Substitutions in a nanobody against a Ferrovibrio heavy metal-associated domain

This site asked a binder to cover small and hydrophobic side chains on a helix, accommodate a charged arginine beside them, and satisfy the backbone of a neighbouring loop and strand. The target was a heavy metal-associated domain-containing protein from Ferrovibrio, possibly just one domain of it. All structures, and every judgement that binding rose, fell or held, were computed rather than measured.

Target sequence: MYVLSIEGMTCEACKRAISTAIGLAAPGIPFEVDLARNQVRFNALPTTAQATVRNAIRDAGYGILETGSR

Starting nanobody: QVQLVESGGGLVQAGGSLRLSCAASGYTSSFEGNGWFRQAPGKEREGVAAMDADGSIKLYADSVKGRFTISRDKGKNTVYLQMDSLKPEDTATYYCAAWFTSDSGELEWQWGQGTQVTVSS

This is the structural model for those sequences.
């Protein structure tokens, strides 16, 4: 399980933009975009794809809060 | 079950154009987006273009930006990739993909079988 907490994902358009960015960056990798929890979740994300996915989200204009307390 | 069928691939000279088509059947209301991907021998599959379900968001790889255009005919469930100013480096198998929300809320992928694009110098 690989979980990213997303800053700025406040609306359905934001969710679509993030989903489209991840879709382009991480072909074939299942994921979930949870607007209510402000999260993107992967059951399995290869280590080689993690930076690519994070960069795609940032390039779309959203922050990632990875240094979480949990 | 959604099925995707690509067509339009072939051999073209550098500087030429091709239009790839991806016909889909069995789309449901859970449809979330489309993309085009490519893979050359010995290389990893890479994203070329992606579009959300509404067509309002379109993204391209830097290597094809300005040359390739993704579009969709909503009435025919067909996604297109217009490829202009083709280069030998664009030679690859091109795959259409779609992603859908499953009952669990996870976005899952469906892939076509691929169509070959060969660009000769």
């Amino acid at each position: 399980m690989y979980v990213l907490s997303i800053e700025g994902m406040t609306c359905e358009a934001c969710k679509r933009a993030i989903s489209t960015a991840i879709g382009l960056a991480a072909p074939g990798i299942p994921f979930e975009v949870d607007l209510a929890r402000n999260q993107v979740r992967f059951n399995a994300l290869p280590t080689t794809a993690q930076a690519t996915v994070r960069n795609a989200i940032r390039d779309a204009g959203y922050g990632i809060l990875e240094t979480g307390s949990r | 079950q959604v099925q995707l069928v690509e067509s339009g691939g072939g051999l073209v000279q550098a500087g030429g154009s091709l239009r790839l088509s991806c016909a889909a059947s069995g789309y449901t209301s859970s449809f979330e987006g489309n993309g085009w991907f490519r893979q050359a021998p010995g290389k990893e599959r890479e994203g070329v273009a992606a579009m959300d379900a509404d067509g309002s968001i379109k993204l391209y790889a830097d290597s094809v930006k300005g040359r390739f255009t993704i579009s969709r005919d909503k009435g025919k469930n067909t996604v297109y990739l217009q490829m202009d100013s083709l280069k030998p480096e664009d030679t690859a198998t091109y795959y259409c993909a779609a992603w859908f929300t499953s009952d669990s809320g996870e976005l899952e992928w469906q892939w076509g079988q691929g169509t070959q694009v060969t660009v000769s110098s």

Numbering runs sequentially along each chain, without an antibody scheme, and substitutions always refer to the binder. At the start, CDR2 lay against the target helix: Asp52 and Asp54 formed salt bridges with target Arg16, while Ile57 and Leu59 covered the stretch from there to target Ala21. In CDR3, Trp99 met target Gly23, Glu106 met target Pro30, Phe31 and Asn43, and Leu107 made a backbone hydrogen bond with target Phe31. Binder Phe37, Ala50, Trp109 and Trp111 covered the helix end and the following loop.

The first mutant had asparagine in place of Thr28 and leucine in place of Trp99. What these did to predicted binding was strengthen it. Position 28, in CDR1, stayed clear of the target, and the smaller Leu99 gave up target Gly23 and only grazed Ser19. Binder Trp109 left target Pro27 and Gly28 and moved its hydrogen bond from the backbone of Ile29 to that of Gly23, while binder Glu108 reached target Pro30. Removing one bulky ring may have let the other settle against the helix. This mutant became the current lead.

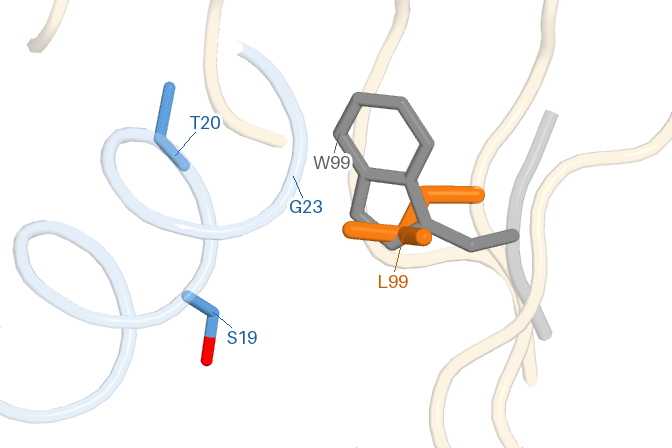
Leucine in place of Trp99 near target Ser19, Thr20 and Gly23, with the old side chain gray, the new one orange and target residues blue. Here and below, any dashes link polar atoms that lie close in one sampled model; some don't hold up in repeat predictions, and the text doesn't count them.

Next came serine in place of Thr101 and arginine in place of Glu106, both in CDR3. According to the prediction, they made the binder worse at holding the target. Position 101 had no stable contact either way. Arg106 kept target Pro30 but lost Phe31, and its positive charge found no partner, so it may have suited this nonpolar patch poorly.

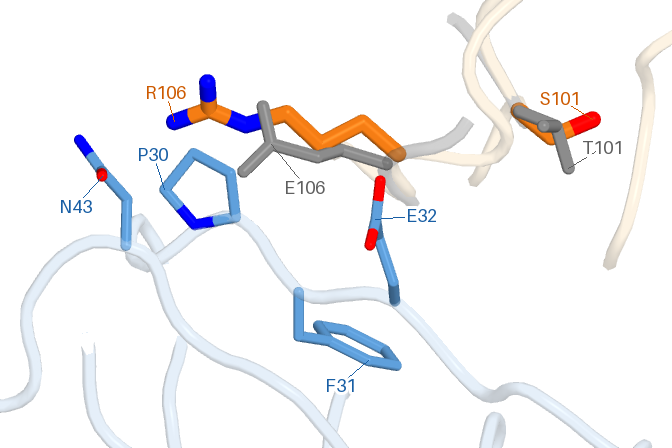
Arginine in place of Glu106 and serine in place of Thr101, with target Pro30, Phe31, Glu32 and Asn43.

Another mutant combined proline in place of Asp52, methionine in place of Leu59, tryptophan in place of Gly105 and aspartate in place of Glu106. The thing to know about this set is that it greatly weakened the modelled interaction. Pro52 touched target Arg16 but could not pair with its charge, and Asp54 lost its salt bridge too, although binder Glu32 formed one. Met59 added target Ala17 as Ile57 lost that residue and Arg16. Trp105 rested on target Glu32, and the shorter Asp106 only brushed the strand. Losing both original salt bridges was a plausible cause.

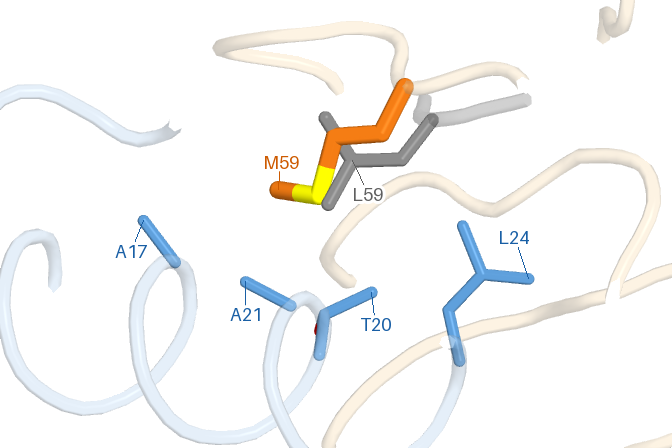
Methionine in place of Leu59, with target Ala17, Thr20, Ala21 and Leu24.

Arginine in place of Asp54 was then tried with threonine in place of Ile57, aspartate in place of Gly105 and leucine in place of Glu108. Following these substitutions, the binder was expected to bind less tightly. Arg54 replaced a salt bridge to target Arg16 with a like charge, and Asp105 put an acid beside target Glu32, so repulsion probably contributed. Thr57 no longer reached Arg16, Leu108 kept target Pro30, and binder Glu106 lost target Phe31.

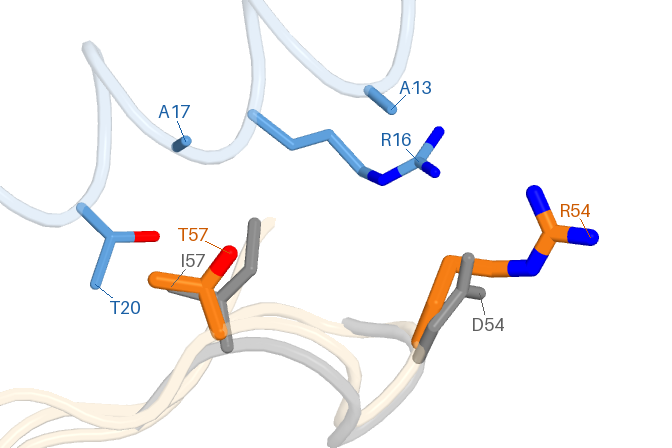
Threonine in place of Ile57 and arginine in place of Asp54, with target Ala13, Arg16, Ala17 and Thr20.

The following mutant had arginine in place of the binder's Glu32, aspartate in place of Ser102 and arginine in place of Glu108. Against the target, these made for a far worse binder in the model. Positions 32 and 102 had no lasting contact before or after, and Arg108 lay on target Pro30 as glutamate had. The contacts did not explain the drop.

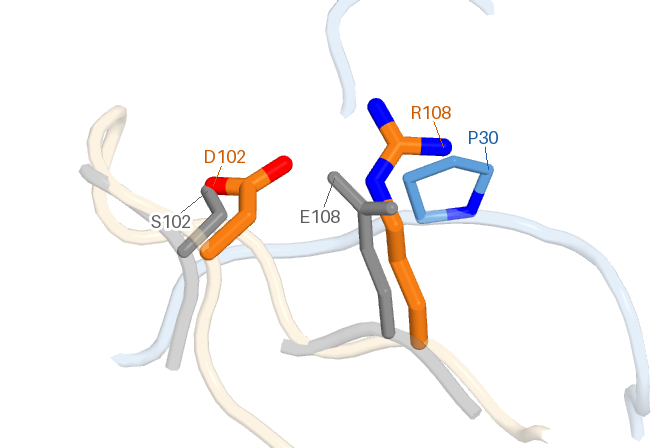
Arginine in place of Glu108 and aspartate in place of Ser102, with target Pro30.

Isoleucine in place of Lys58 was paired with serine in place of Thr101 and isoleucine in place of Glu106. With these, the computed association seemed to improve. Positions 58 and 101 stayed off the target, Ile106 kept target Pro30 but not Phe31, and Ile57 lost target Arg16. Ser101 had also accompanied Arg106, which lost Phe31 too, so that contact alone was unlikely to decide the outcome. An uncharged side chain may have suited the proline ring better, though Ile58 could have contributed. This became the current lead.

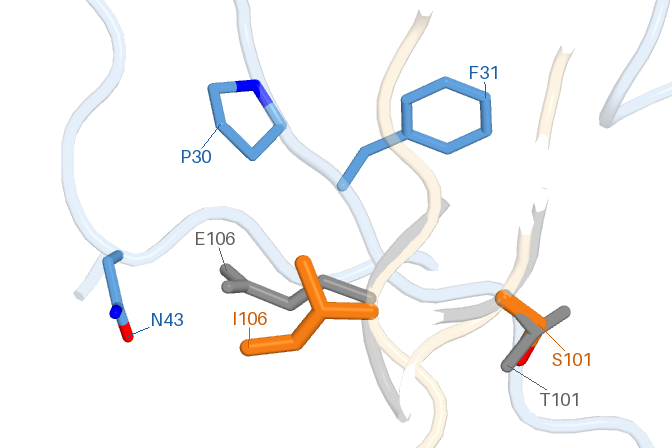
Isoleucine in place of Glu106 and serine in place of Thr101, with target Pro30, Phe31 and Asn43.

Arginine in place of the binder's Glu32 returned, now with aspartate in place of Ala53, threonine in place of Phe100 and serine in place of Glu108. What this combination did to predicted binding was strengthen it. Asp53 just reached target Arg16, perhaps adding attraction without forming a salt bridge. Ser108 kept target Pro30, and positions 32 and 100 remained out of contact. Arg32 was evidently tolerable here, which cast suspicion on Asp102 or Arg108 in the earlier mutant. All four substitutions were carried into the current lead.

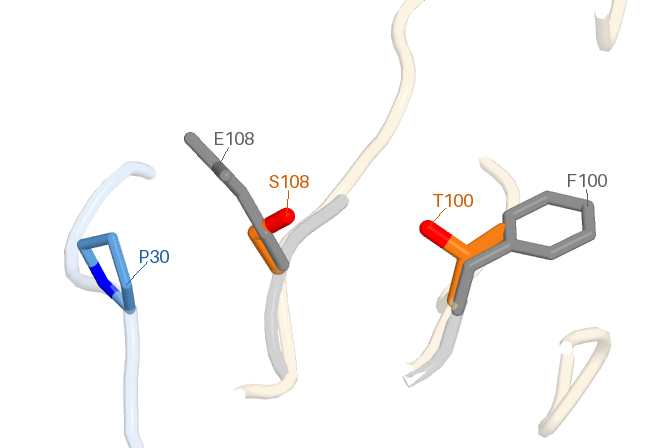
Serine in place of Glu108 and threonine in place of Phe100, with target Pro30.

Serine in place of Gly105 and valine in place of Leu107 came next. According to the prediction, they made the binder much worse at holding the target. Ser105 pressed on target Glu32, which glycine had only skimmed. Val107 kept both the backbone hydrogen bond and the packing with target Phe31, while Asp52 lost its packing on target Arg16. These small shifts hardly explained the loss; the loop may have needed glycine's flexibility or leucine's reach.

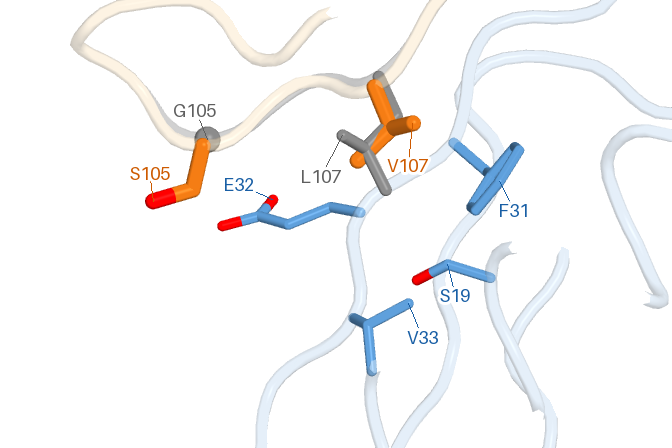
Valine in place of Leu107 and serine in place of Gly105, with target Ser19, Phe31, Glu32 and Val33.

A further mutant had serine in place of Asp52, glutamate in place of Asp53, tyrosine in place of Ile57 and serine in place of Leu107. The thing to know about these is that they weakened the predicted interaction. Ser52 lost the salt bridge to target Arg16, and Glu53 touched that arginine without replacing the bridge. Tyr57 and Ser107 kept their predecessors' contacts, Leu59 shifted from target Thr20 toward Leu24, and Leu99 reached target Phe31. The missing charge pair was the most visible cost.

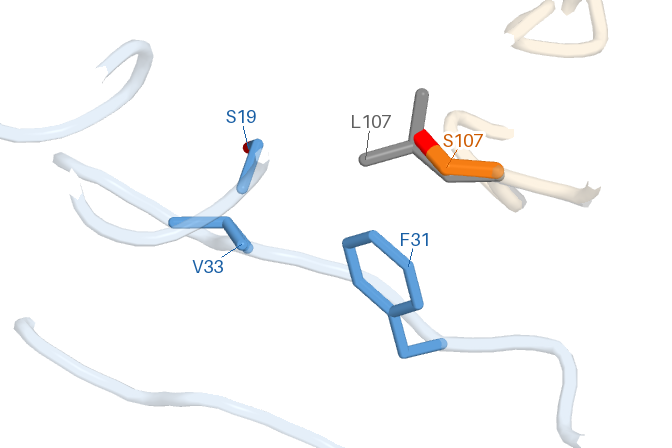
Serine in place of Leu107, with target Ser19, Phe31 and Val33.

Then came arginine in place of Leu107 and leucine in place of Ser108. Following these, the binder was expected to bind far less tightly. Arg107 kept its backbone bond to target Phe31 and added Ser19, but brought positive charge close to target Lys15. Leu108 stayed on target Pro30, and Leu99 gained Phe31. Repulsion may have outweighed the added packing.

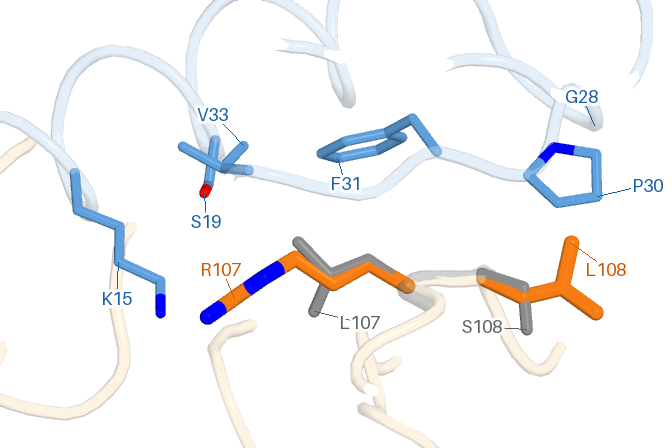
Arginine in place of Leu107 and leucine in place of Ser108, with target Lys15, Ser19, Pro30 and Phe31.

One mutant changed only CDR2, with serine in place of Asp52, glycine in place of Asp54, arginine in place of Ser56 and phenylalanine in place of Leu59. Against the target, these made for a much poorer predicted binder. No reliable pose emerged, so new contacts were unknown. Both acids that had paired with target Arg16 were gone and a positive charge was added nearby, a likely liability whatever the larger Phe59 did at target Thr20 and Ala21.

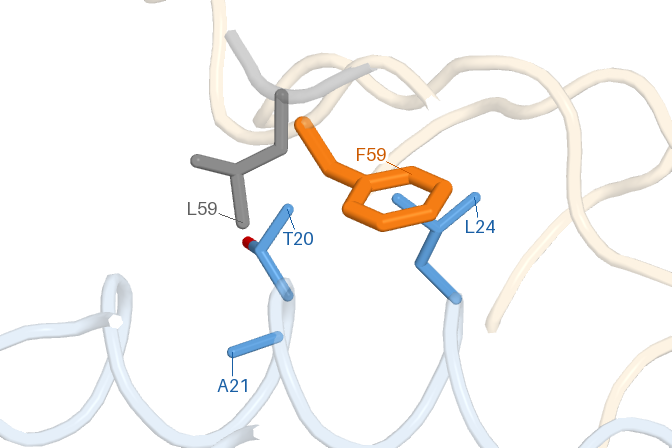
Phenylalanine in place of Leu59, laid onto the current lead's pose, with target Thr20, Ala21 and Leu24.

The next had isoleucine in place of Gly105 and asparagine in place of Leu107. With these, the modelled association seemed to deteriorate sharply, and the binder could not be placed with confidence. A branched residue may have strained the loop beside the target strand, while a polar amide probably suited target Phe31 less well than leucine.

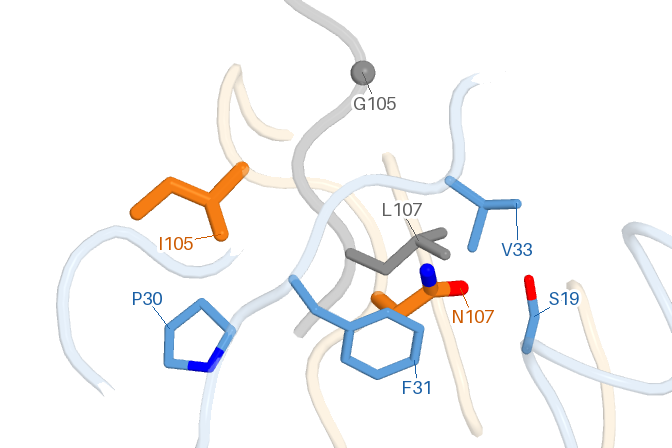
Asparagine in place of Leu107 and isoleucine in place of Gly105, with target Ser19, Pro30, Phe31 and Val33.

Lysine in place of Asp52 was tried with asparagine in place of Ser104. What they did to computed binding was weaken it severely, leaving the pose uncertain. Ser104 had only grazed target Glu32, whereas Asp52 had paired with target Arg16, so the charge reversal was the likelier cause.

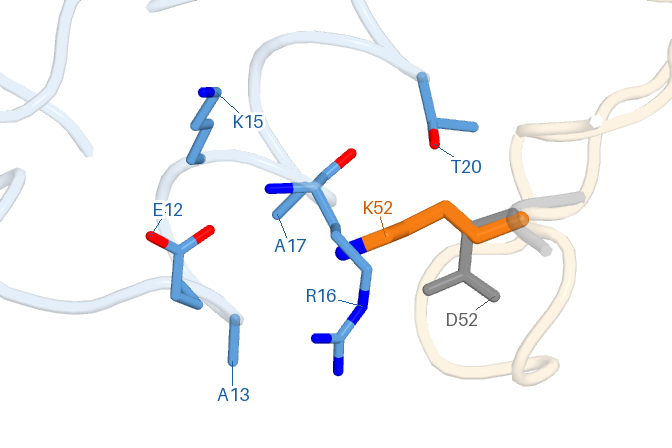
Lysine in place of Asp52, laid onto the current lead's pose, with target Glu12, Lys15, Arg16 and Thr20.

Leucine in place of Ile57, leucine in place of Gly105 and glutamine in place of Leu107 followed. According to the prediction, they made the binder far worse at holding the target. There was no dependable pose to inspect. The change at 57, over target Ala17 and Thr20, was conservative, so suspicion fell again on bulk at 105 and polarity against target Phe31.

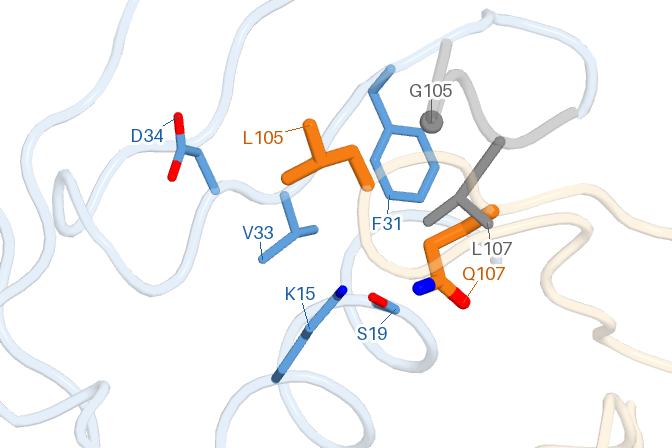
Glutamine in place of Leu107 and leucine in place of Gly105, with target Lys15, Ser19, Phe31 and Val33.

Tyrosine in place of Asp54 came with glutamate in place of Ser104, glutamate in place of Gly105 and alanine in place of Leu107. The thing to know about this group is that it greatly weakened the predicted interaction. The pose was again unresolved. The set removed a partner of target Arg16, put acids at two positions that had bordered target Glu32, and trimmed the side chain covering target Phe31; any of these could have mattered.

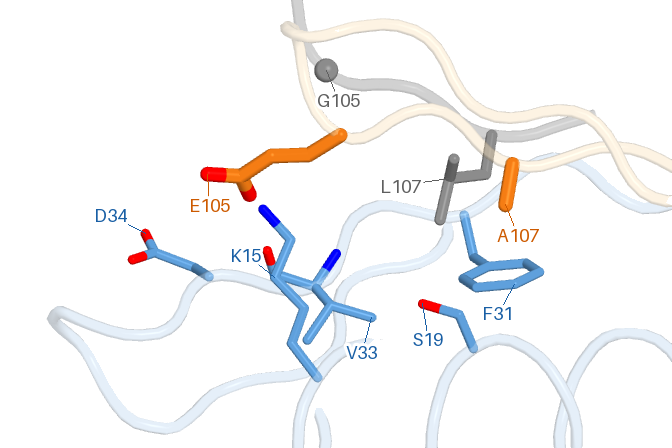
Glutamate in place of Gly105 and alanine in place of Leu107, with target Lys15, Ser19, Phe31 and Val33.

Phenylalanine in place of Leu99 was combined with aspartate in place of Ser102 and glutamine in place of Ile106. Following these, the binder was expected to bind less tightly. Yet Phe99 packed against target Ser19, Gly23 and Phe31, and Gln106 against target Pro30 and Phe31, where the old residues had made only glancing contact. The contacts therefore did not explain the result. Asp102 remained off the target, but had now appeared in two weaker mutants.

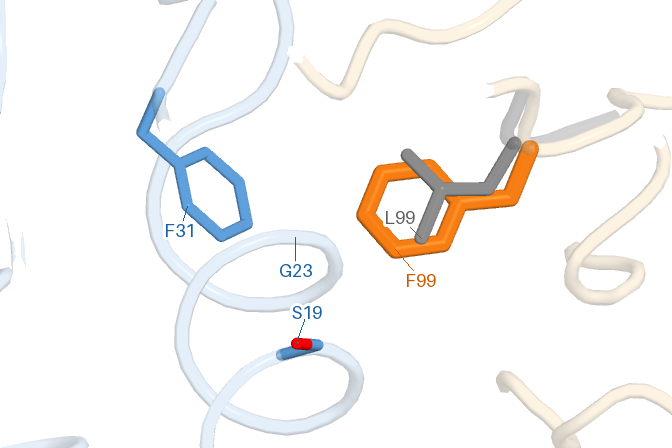
Phenylalanine in place of Leu99, with target Ser19, Gly23 and Phe31.

The best design was thus the seventh mutant, carrying Asn28, Arg32, Asp53, Ile58, Leu99, Thr100, Ser101, Ile106 and Ser108. It was predicted to bind far better than the start, with a confidently modelled interface.

Final nanobody: QVQLVESGGGLVQAGGSLRLSCAASGYNSSFRGNGWFRQAPGKEREGVAAMDDDGSIILYADSVKGRFTISRDKGKNTVYLQMDSLKPEDTATYYCAALTSSDSGILSWQWGQGTQVTVSS

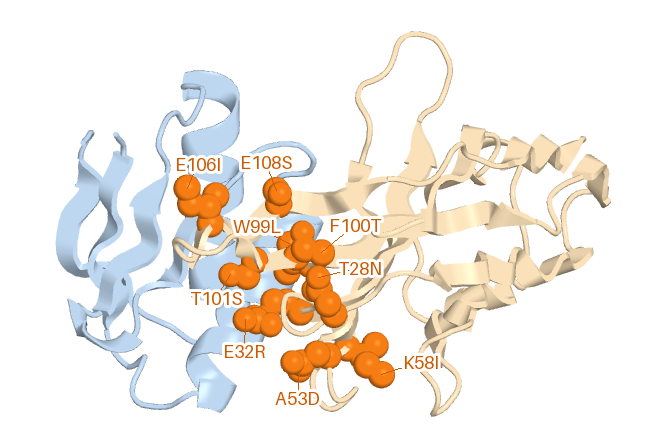
The final complex, with the target pale blue, the binder pale orange and side chains that differ from the start as orange spheres.

No substitution was tested alone, so the preferences are inferred. The predictions favored acids at binder positions 52 and 54 for target Arg16, and aliphatic Ile57 and Leu59 over target Ala17, Thr20 and Ala21. At the strand they favored glycine at 105 and leucine at 107, which packed and paired its backbone with target Phe31. Binder Phe37, Ala50, Trp109 and Trp111, never varied, covered target Gly23, Leu24 and Pro27. Leucine rather than an aromatic residue at 99, and uncharged Ile106 and Ser108 near target Pro30, accompanied the gains. The predictions argued against losing either salt bridge, adding a side chain at 105, and placing positive charge against target Arg16 or Lys15 or negative charge against target Glu32.